Designing a nanobody against a Shewanella protein

The target is a putative cytoplasmic protein from Shewanella sp. HN-41, or possibly one domain of it: MLTPMRVGALIMELGLFWIHFFPDADVPVFQLSIDLTKDLQWHFDIGKELSQLRDRGVLILGSGNIVHNLRALRFDGKVHDWAIEFDDFVKQKLDVRNFSPLIDTHSMDRLMNISNPTLEHYIPAITIAGTSNSKDELFYTTEGIDLGSLSMRSFIFHSA

The starting binder is a 118-residue nanobody: QVQLVESGGGLVQAGGSLRLSCAASGSTSGIGFMGWYRQAPGKERELVAAIDVGSGETYYADSVKGRFTISRDNAKNTVYLQMNSLKPEDTAVYYCAAHDVRDRESYWGQGTQVTVSS

Structure prediction before any mutation:
Amino acid sequence: MLTPMRVGALIMELGLFWIHFFPDADVPVFQLSIDLTKDLQWHFDIGKELSQLRDRGVLILGSGNIVHNLRALRFDGKVHDWAIEFDDFVKQKLDVRNFSPLIDTHSMDRLMNISNPTLEHYIPAITIAGTSNSKDELFYTTEGIDLGSLSMRSFIFHSA
Amino acid sequence: QVQLVESGGGLVQAGGSLRLSCAASGSTSGIGFMGWYRQAPGKERELVAAIDVGSGETYYADSVKGRFTISRDNAKNTVYLQMNSLKPEDTAVYYCAAHDVRDRESYWGQGTQVTVSS
Repeated sequence: MLTPMRVGALIMELGLFWIHFFPDADVPVFQLSIDLTKDLQWHFDIGKELSQLRDRGVLILGSGNIVHNLRALRFDGKVHDWAIEFDDFVKQKLDVRNFSPLIDTHSMDRLMNISNPTLEHYIPAITIAGTSNSKDELFYTTEGIDLGSLSMRSFIFHSA
Repeated sequence: QVQLVESGGGLVQAGGSLRLSCAASGSTSGIGFMGWYRQAPGKERELVAAIDVGSGETYYADSVKGRFTISRDNAKNTVYLQMNSLKPEDTAVYYCAAHDVRDRESYWGQGTQVTVSS
């Protein structure tokens, strides 16, 4: 029998969001690396394996972006139509807990490729979705697109 | 608020090198992206290079790839642009930009002139 873990965090660090969470350095933290040789289903399944840690007092955080294209950055305040479209697509699928289109993206290949030229910023959201169960509530902590092509959409699955 | 101060511009002969610096001050803990833009006379401002502060990931315009290098000193919140093999078409005012992910605002420096003589 494992003892319940104290307050701890498993961070899949890609991008910018982790710098706010533990300024006092009093919570044990470790990283889980992304394996770019594996597909999105594999990363979702890792999320399912990690889900049991939630019952042991482990906070699981994903750091990434739903849309991440640094070649398309705009500091002029305008947002690309394709970034809006992909961000909305992801939101709609998360809202109804229909994760399959987020994992098998064949029908959205063009939109996916321009929104995420590489997958490492998208994968954390897939792993976090995998940690969810049917009784969780979904809460968006951040929404919106920065710099034209960076979706800042962040979300939590939590027990009711 | 974030303030950005560029330095290192000047006059240089074609084939030469310059190193630009951009020091960020103020409330800098939320800065997630920094970049260099340039604006030549009669042209629109264009992205030259950018760096993701968290991951270290970098991006370059095709016109400067292989000649320019963006880098960062995390301890000083300073971003550098090493410009090698300079050409007359690199002549422009170079602007530093930063994006703070907490307040979701972008900040710009005043610019530094780079002039490449043939």

The site is mostly loops, with hydrophobic residues such as target L70, F75 and L147 alongside acidic E143 and D146. Numbering is sequential along each chain, with no antibody scheme. All structures and binding effects here come from computation, not experiment. Each round mutates the reference, the best binder so far.

1. Problem: What do F33→W in CDR1 and R104→N in CDR3 do? Solution: The variant is predicted to bind more weakly. W33 keeps the phenylalanine's contacts with target L70, L147 and L150 and adds L73. But R104 has a salt bridge to target D146 and a hydrogen bond to the E143 backbone, which the short, neutral asparagine gives up, and the binder shifts. That loss may outweigh any gain from the larger ring.

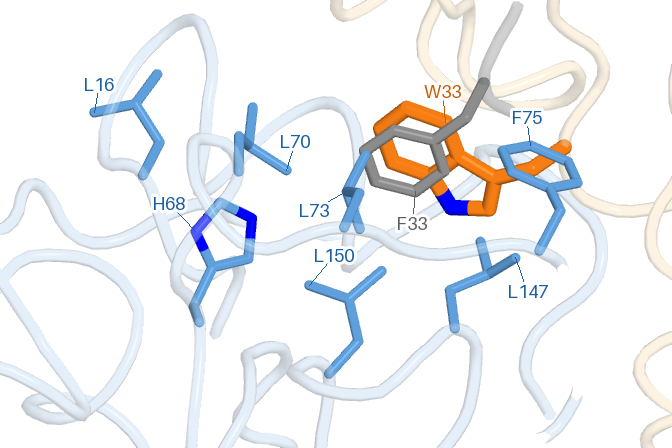
F33→W near target L70, L73, L147 and L150, with the old side chain gray, the new one orange and target residues blue. The close-ups each come from a single predicted structure, whose polar contacts are dashed; the text goes by what most predictions agree on, which may be fewer bonds.

2. Problem: How do V101→T and S106→Y, both in CDR3, fare? Solution: Together they are predicted to be neutral, so the reference stays. T101 loses the valine's packing on target L16 and M152. Y106 keeps the serine's contact with target F75, reaches G77 and L147, and hydrogen-bonds to the L147 backbone. Loss and gain may cancel.

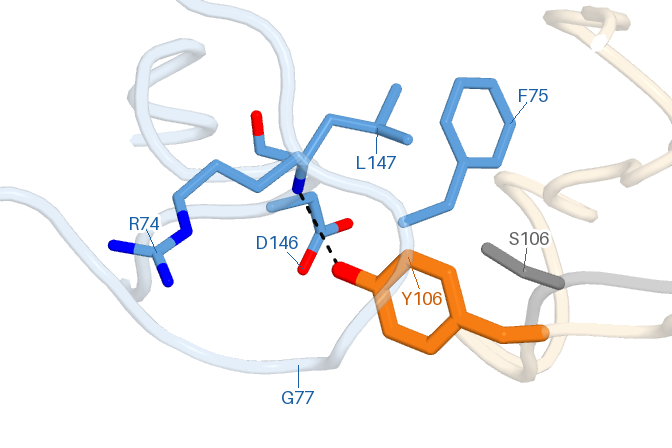
S106→Y beside target F75, G77 and L147.

3. Problem: What happens with G54→Y and Y59→N in CDR2? Solution: Predicted binding is about the same, and neither is kept. Y54 reaches target L16, where glycine has no steady contact. N59 lies against target L70 and R71 just as the tyrosine does, suggesting that this contact does not require a ring.

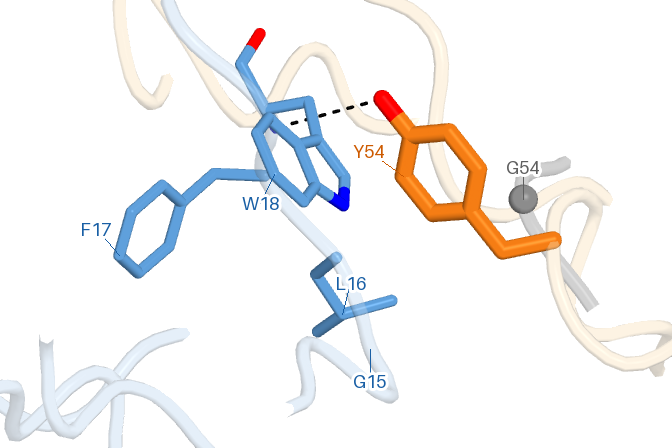
G54→Y near target L16 and F17.

4. Problem: What about G54→V in CDR2 with R104→N? Solution: The predicted effect is negative. Like the glycine, V54 finds no lasting partner. N104 only grazes target I145, D146 and L147, and the binder shifts again. The missing salt bridge is the likeliest cause.

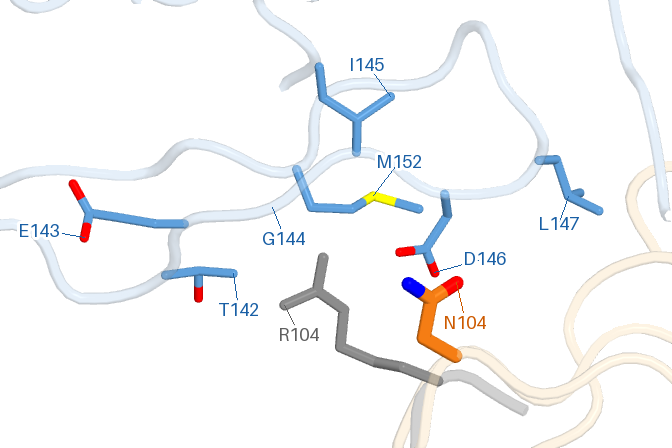
R104→N near target E143, I145, D146 and L147.

5. Problem: What comes of G30→Y in CDR1 with D52→Y and Y59→W in CDR2? Solution: This design comes out behind in the prediction. Position 30 makes no steady contact either way, position 52 trades a faint touch on target H68 and H121 for one on E13 and M152, and W59 keeps the contacts with L70 and R71. The added bulk gains little, but the contacts do not explain the decline.

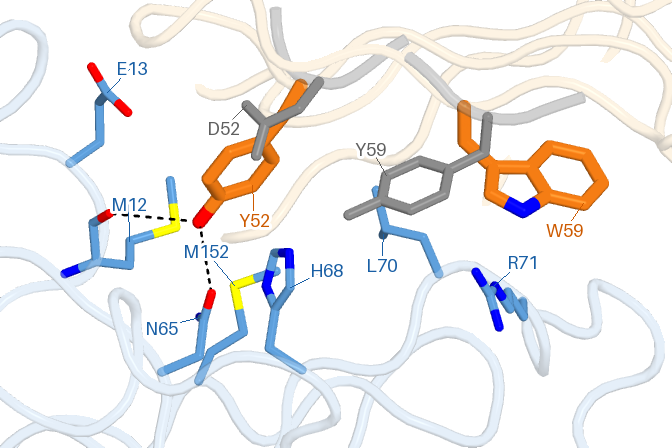
Y59→W and D52→Y, with target E13, H68, L70, R71 and M152.

6. Problem: How does F33→S pair with Y59→W? Solution: The pair is predicted to be strongly deleterious. No reliable binding pose emerges, so new contacts cannot be read. Serine is too small and polar to replace a ring against target L70, L147 and L150. That is the likelier culprit, since W59 still allows a pose in round 5.

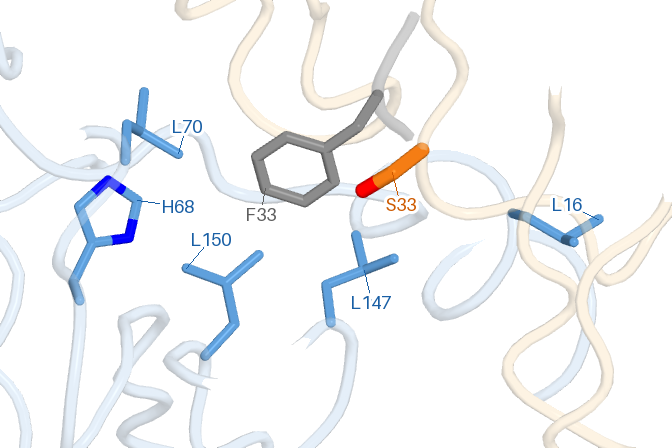
F33→S with target L70, L147 and L150.

7. Problem: What do H99→F and R104→N do in CDR3? Solution: The result is expected to be a much weaker binder, and its placement is uncertain. In the reference, H99 hydrogen-bonds to target D146 while R104 pairs with its charge. Phenylalanine cannot donate that bond and asparagine has no charge, so the carboxylate plausibly loses its support.

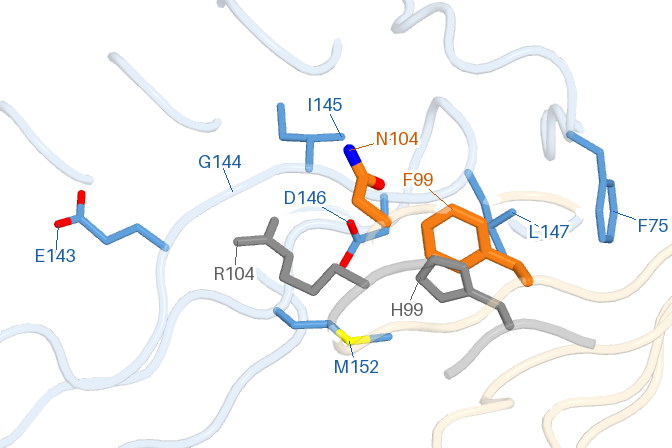
H99→F and R104→N around target E143, D146 and L147.

8. Problem: And A97→Y with R104→Q, also in CDR3? Solution: This variant is predicted to bind far more weakly. It has no dependable pose. A97 sits against target F75, where tyrosine may not fit, and glutamine, though longer than asparagine, still offers target D146 no positive charge. Either could be responsible.

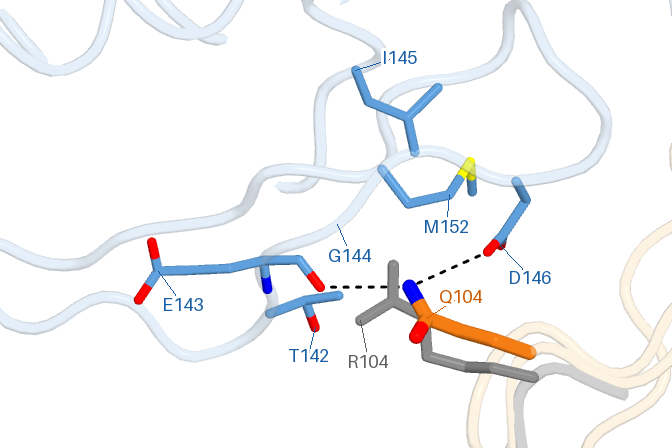
R104→Q near target E143, D146 and M152.

9. Problem: What happens when F33→W joins G54→V? Solution: The design comes out ahead in the prediction and becomes the reference. W33 adds target L73 to the leucines it covers, and V54 now meets target L16. Binder Y37 gains a hydrogen bond to the target's F75 backbone and E57 one to H68, although V101 leaves M152. Both mutations lost when paired with R104→N, which points to that change as the earlier liability.

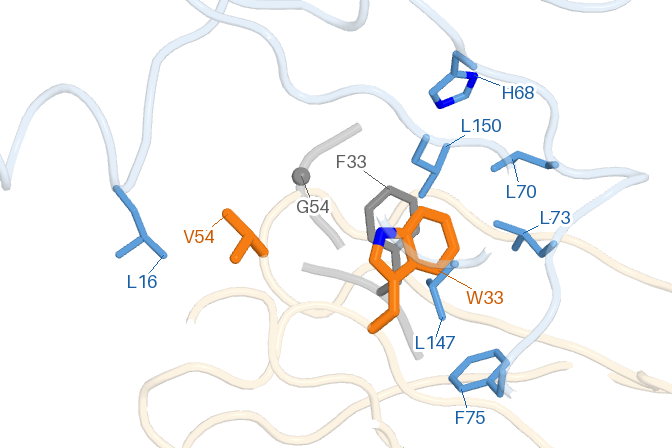
F33→W and G54→V with target L16, L70, L73, L147 and L150.

10. Problem: How do G35→Y in CDR1 and E57→N and Y59→W in CDR2 fare? Solution: The predicted effect is strongly negative. The binder cannot be placed with confidence. G35 lies just beside target F75, so tyrosine may crowd it, while shortening E57 may break its hydrogen bond to target H68. Their effects cannot be separated from that of W59.

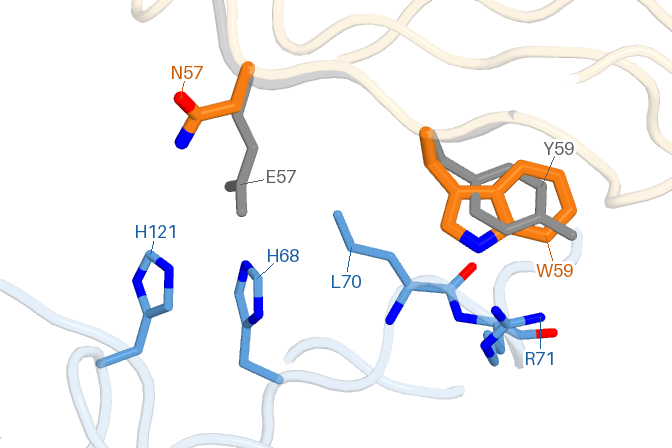
E57→N and Y59→W, laid onto the earlier design's pose, with target H68, L70, R71 and H121.

11. Problem: What about G30→S in CDR1 with R104→N? Solution: The variant is expected to be a weaker binder. Position 30 remains without a steady partner, while N104 again gives up the bonds to target D146 and the E143 backbone. The improved reference apparently still depends on this arginine.

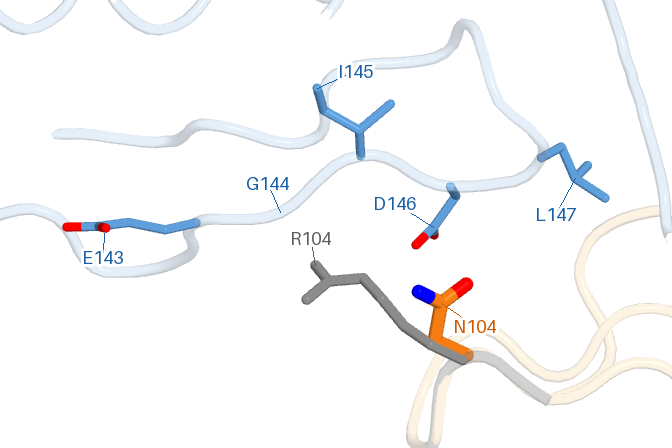
R104→N beside target E143, G144 and D146.

12. Problem: What do A98→V and V101→R do in CDR3? Solution: They are predicted to be beneficial, and both enter the reference. Position 98 only brushes target F75 before and after, and R101 makes no steady contact where valine grazed target D146. Binder W33 gains packing on F75, while R104 loses some on D146. Extra positive charge near an acidic loop may help, but the contacts give no clear explanation.

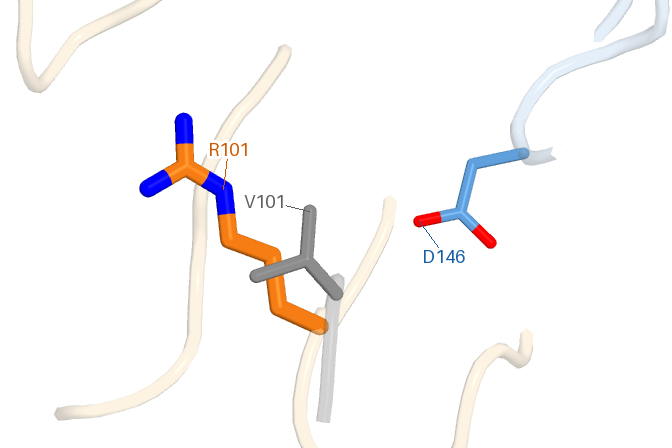
V101→R near target D146.

13. Problem: What comes of M34→G in CDR1 with V98→A and H99→Y in CDR3? Solution: This design is predicted to bind more tightly and takes over as the reference. Y99 keeps the histidine's packing on target F75, D146 and L147 and restores a hydrogen bond to D146, with which binder R101 now forms a salt bridge. Positions 34 and 98, the latter alanine again, hardly contact F75. Better pairing with the aspartate is a plausible cause, though no mutation is isolated.

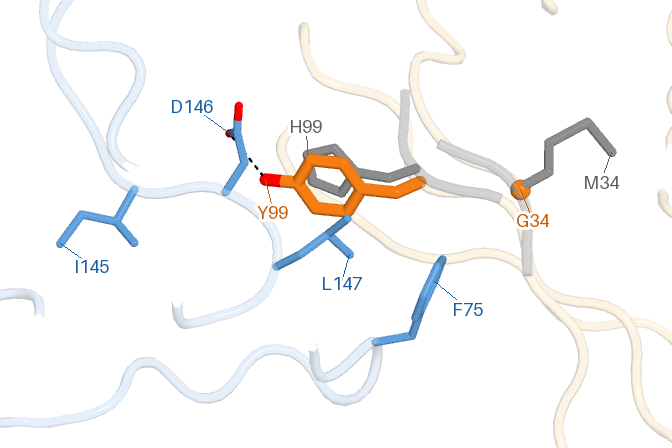
H99→Y and M34→G with target F75, D146 and L147.

14. Problem: How do R101→H and S106→R fare in CDR3? Solution: The variant falls far behind in the prediction. No trustworthy pose is found. Histidine, shorter and mostly neutral, is a poor substitute in the salt bridge to target D146. S106 rests on target F75 and hydrogen-bonds to its backbone, a spot that may not suit a long, charged side chain.

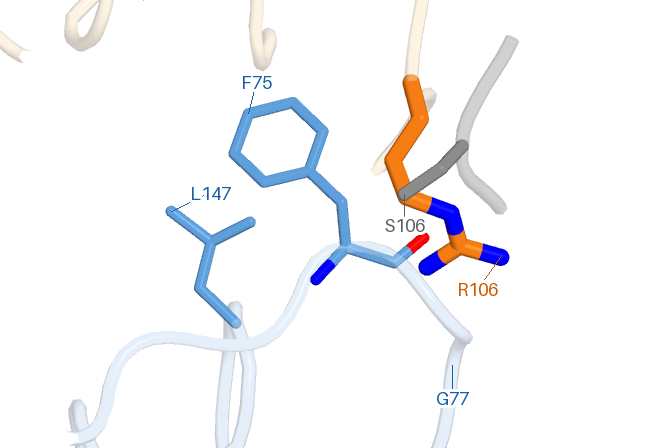
S106→R near target F75, G77 and L147.

15. Problem: What happens with E57→R in CDR2 and R104→Y in CDR3? Solution: The pair is predicted to be highly deleterious. R57 still touches target L70 but loses the hydrogen bonds to H68 and H121, probably because arginine cannot accept them as glutamate does. Y104 only skims target E143 and D146, leaving the arginine's bonds unreplaced.

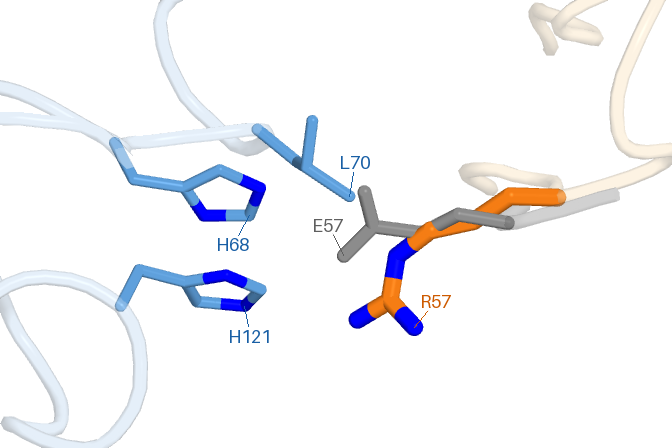
E57→R with target H68, L70 and H121.

16. Problem: What do W33→S, R101→V and R104→D do together? Solution: The design is expected to bind far more weakly. Its pose is unresolved. Serine removes the ring covering target F75 and the leucines. Neither new CDR3 residue can form a salt bridge with target D146, and D104 would likely repel it.

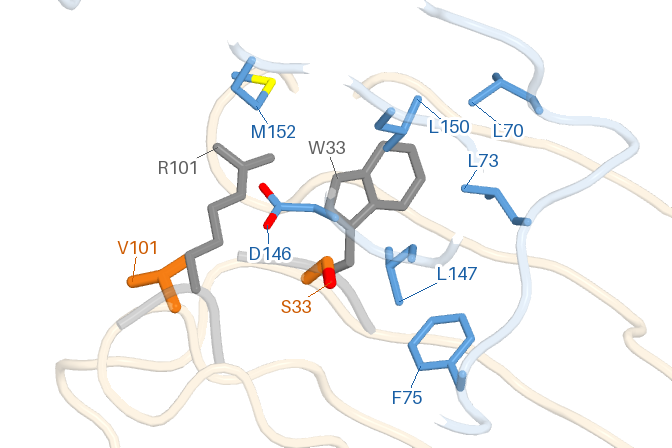
W33→S and R101→V, laid onto the earlier design's pose, with target L70, L73, F75, D146 and L147.

The best design is the reference from round 13, carrying F33→W, M34→G, G54→V, H99→Y and V101→R. It is predicted to bind far more tightly than the start, with a confidently modelled interface: QVQLVESGGGLVQAGGSLRLSCAASGSTSGIGWGGWYRQAPGKERELVAAIDVVSGETYYADSVKGRFTISRDNAKNTVYLQMNSLKPEDTAVYYCAAYDRRDRESYWGQGTQVTVSS

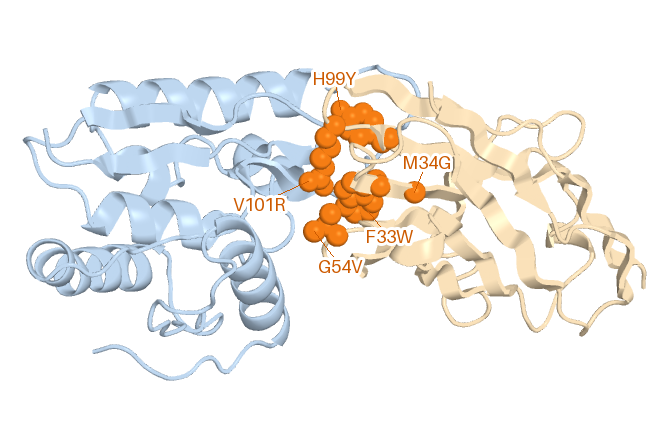
The whole final complex, with the target pale blue, the binder pale orange and side chains that differ from the start as orange spheres.

For this target, the predictions favor a large aromatic at binder position 33, covering target L70, L73, F75, L147 and L150. Binder Y37, L47, A50, A97, S106 and W108 also surround F75. At target D146 they favor positive charge and hydrogen-bond donors: R104 above all, supported by R101 and Y99. Binder E57 supplies an acceptor for target H68 and H121, while Y59 and D62 meet R71.

The predictions argue against replacing R104 or shrinking position 33 to serine, since every variant doing so falls behind. With less certainty, because the mutations come in groups, they also discourage replacing E57, putting phenylalanine at 99, or crowding target F75 with tyrosine at 35 or 97 or arginine at 106.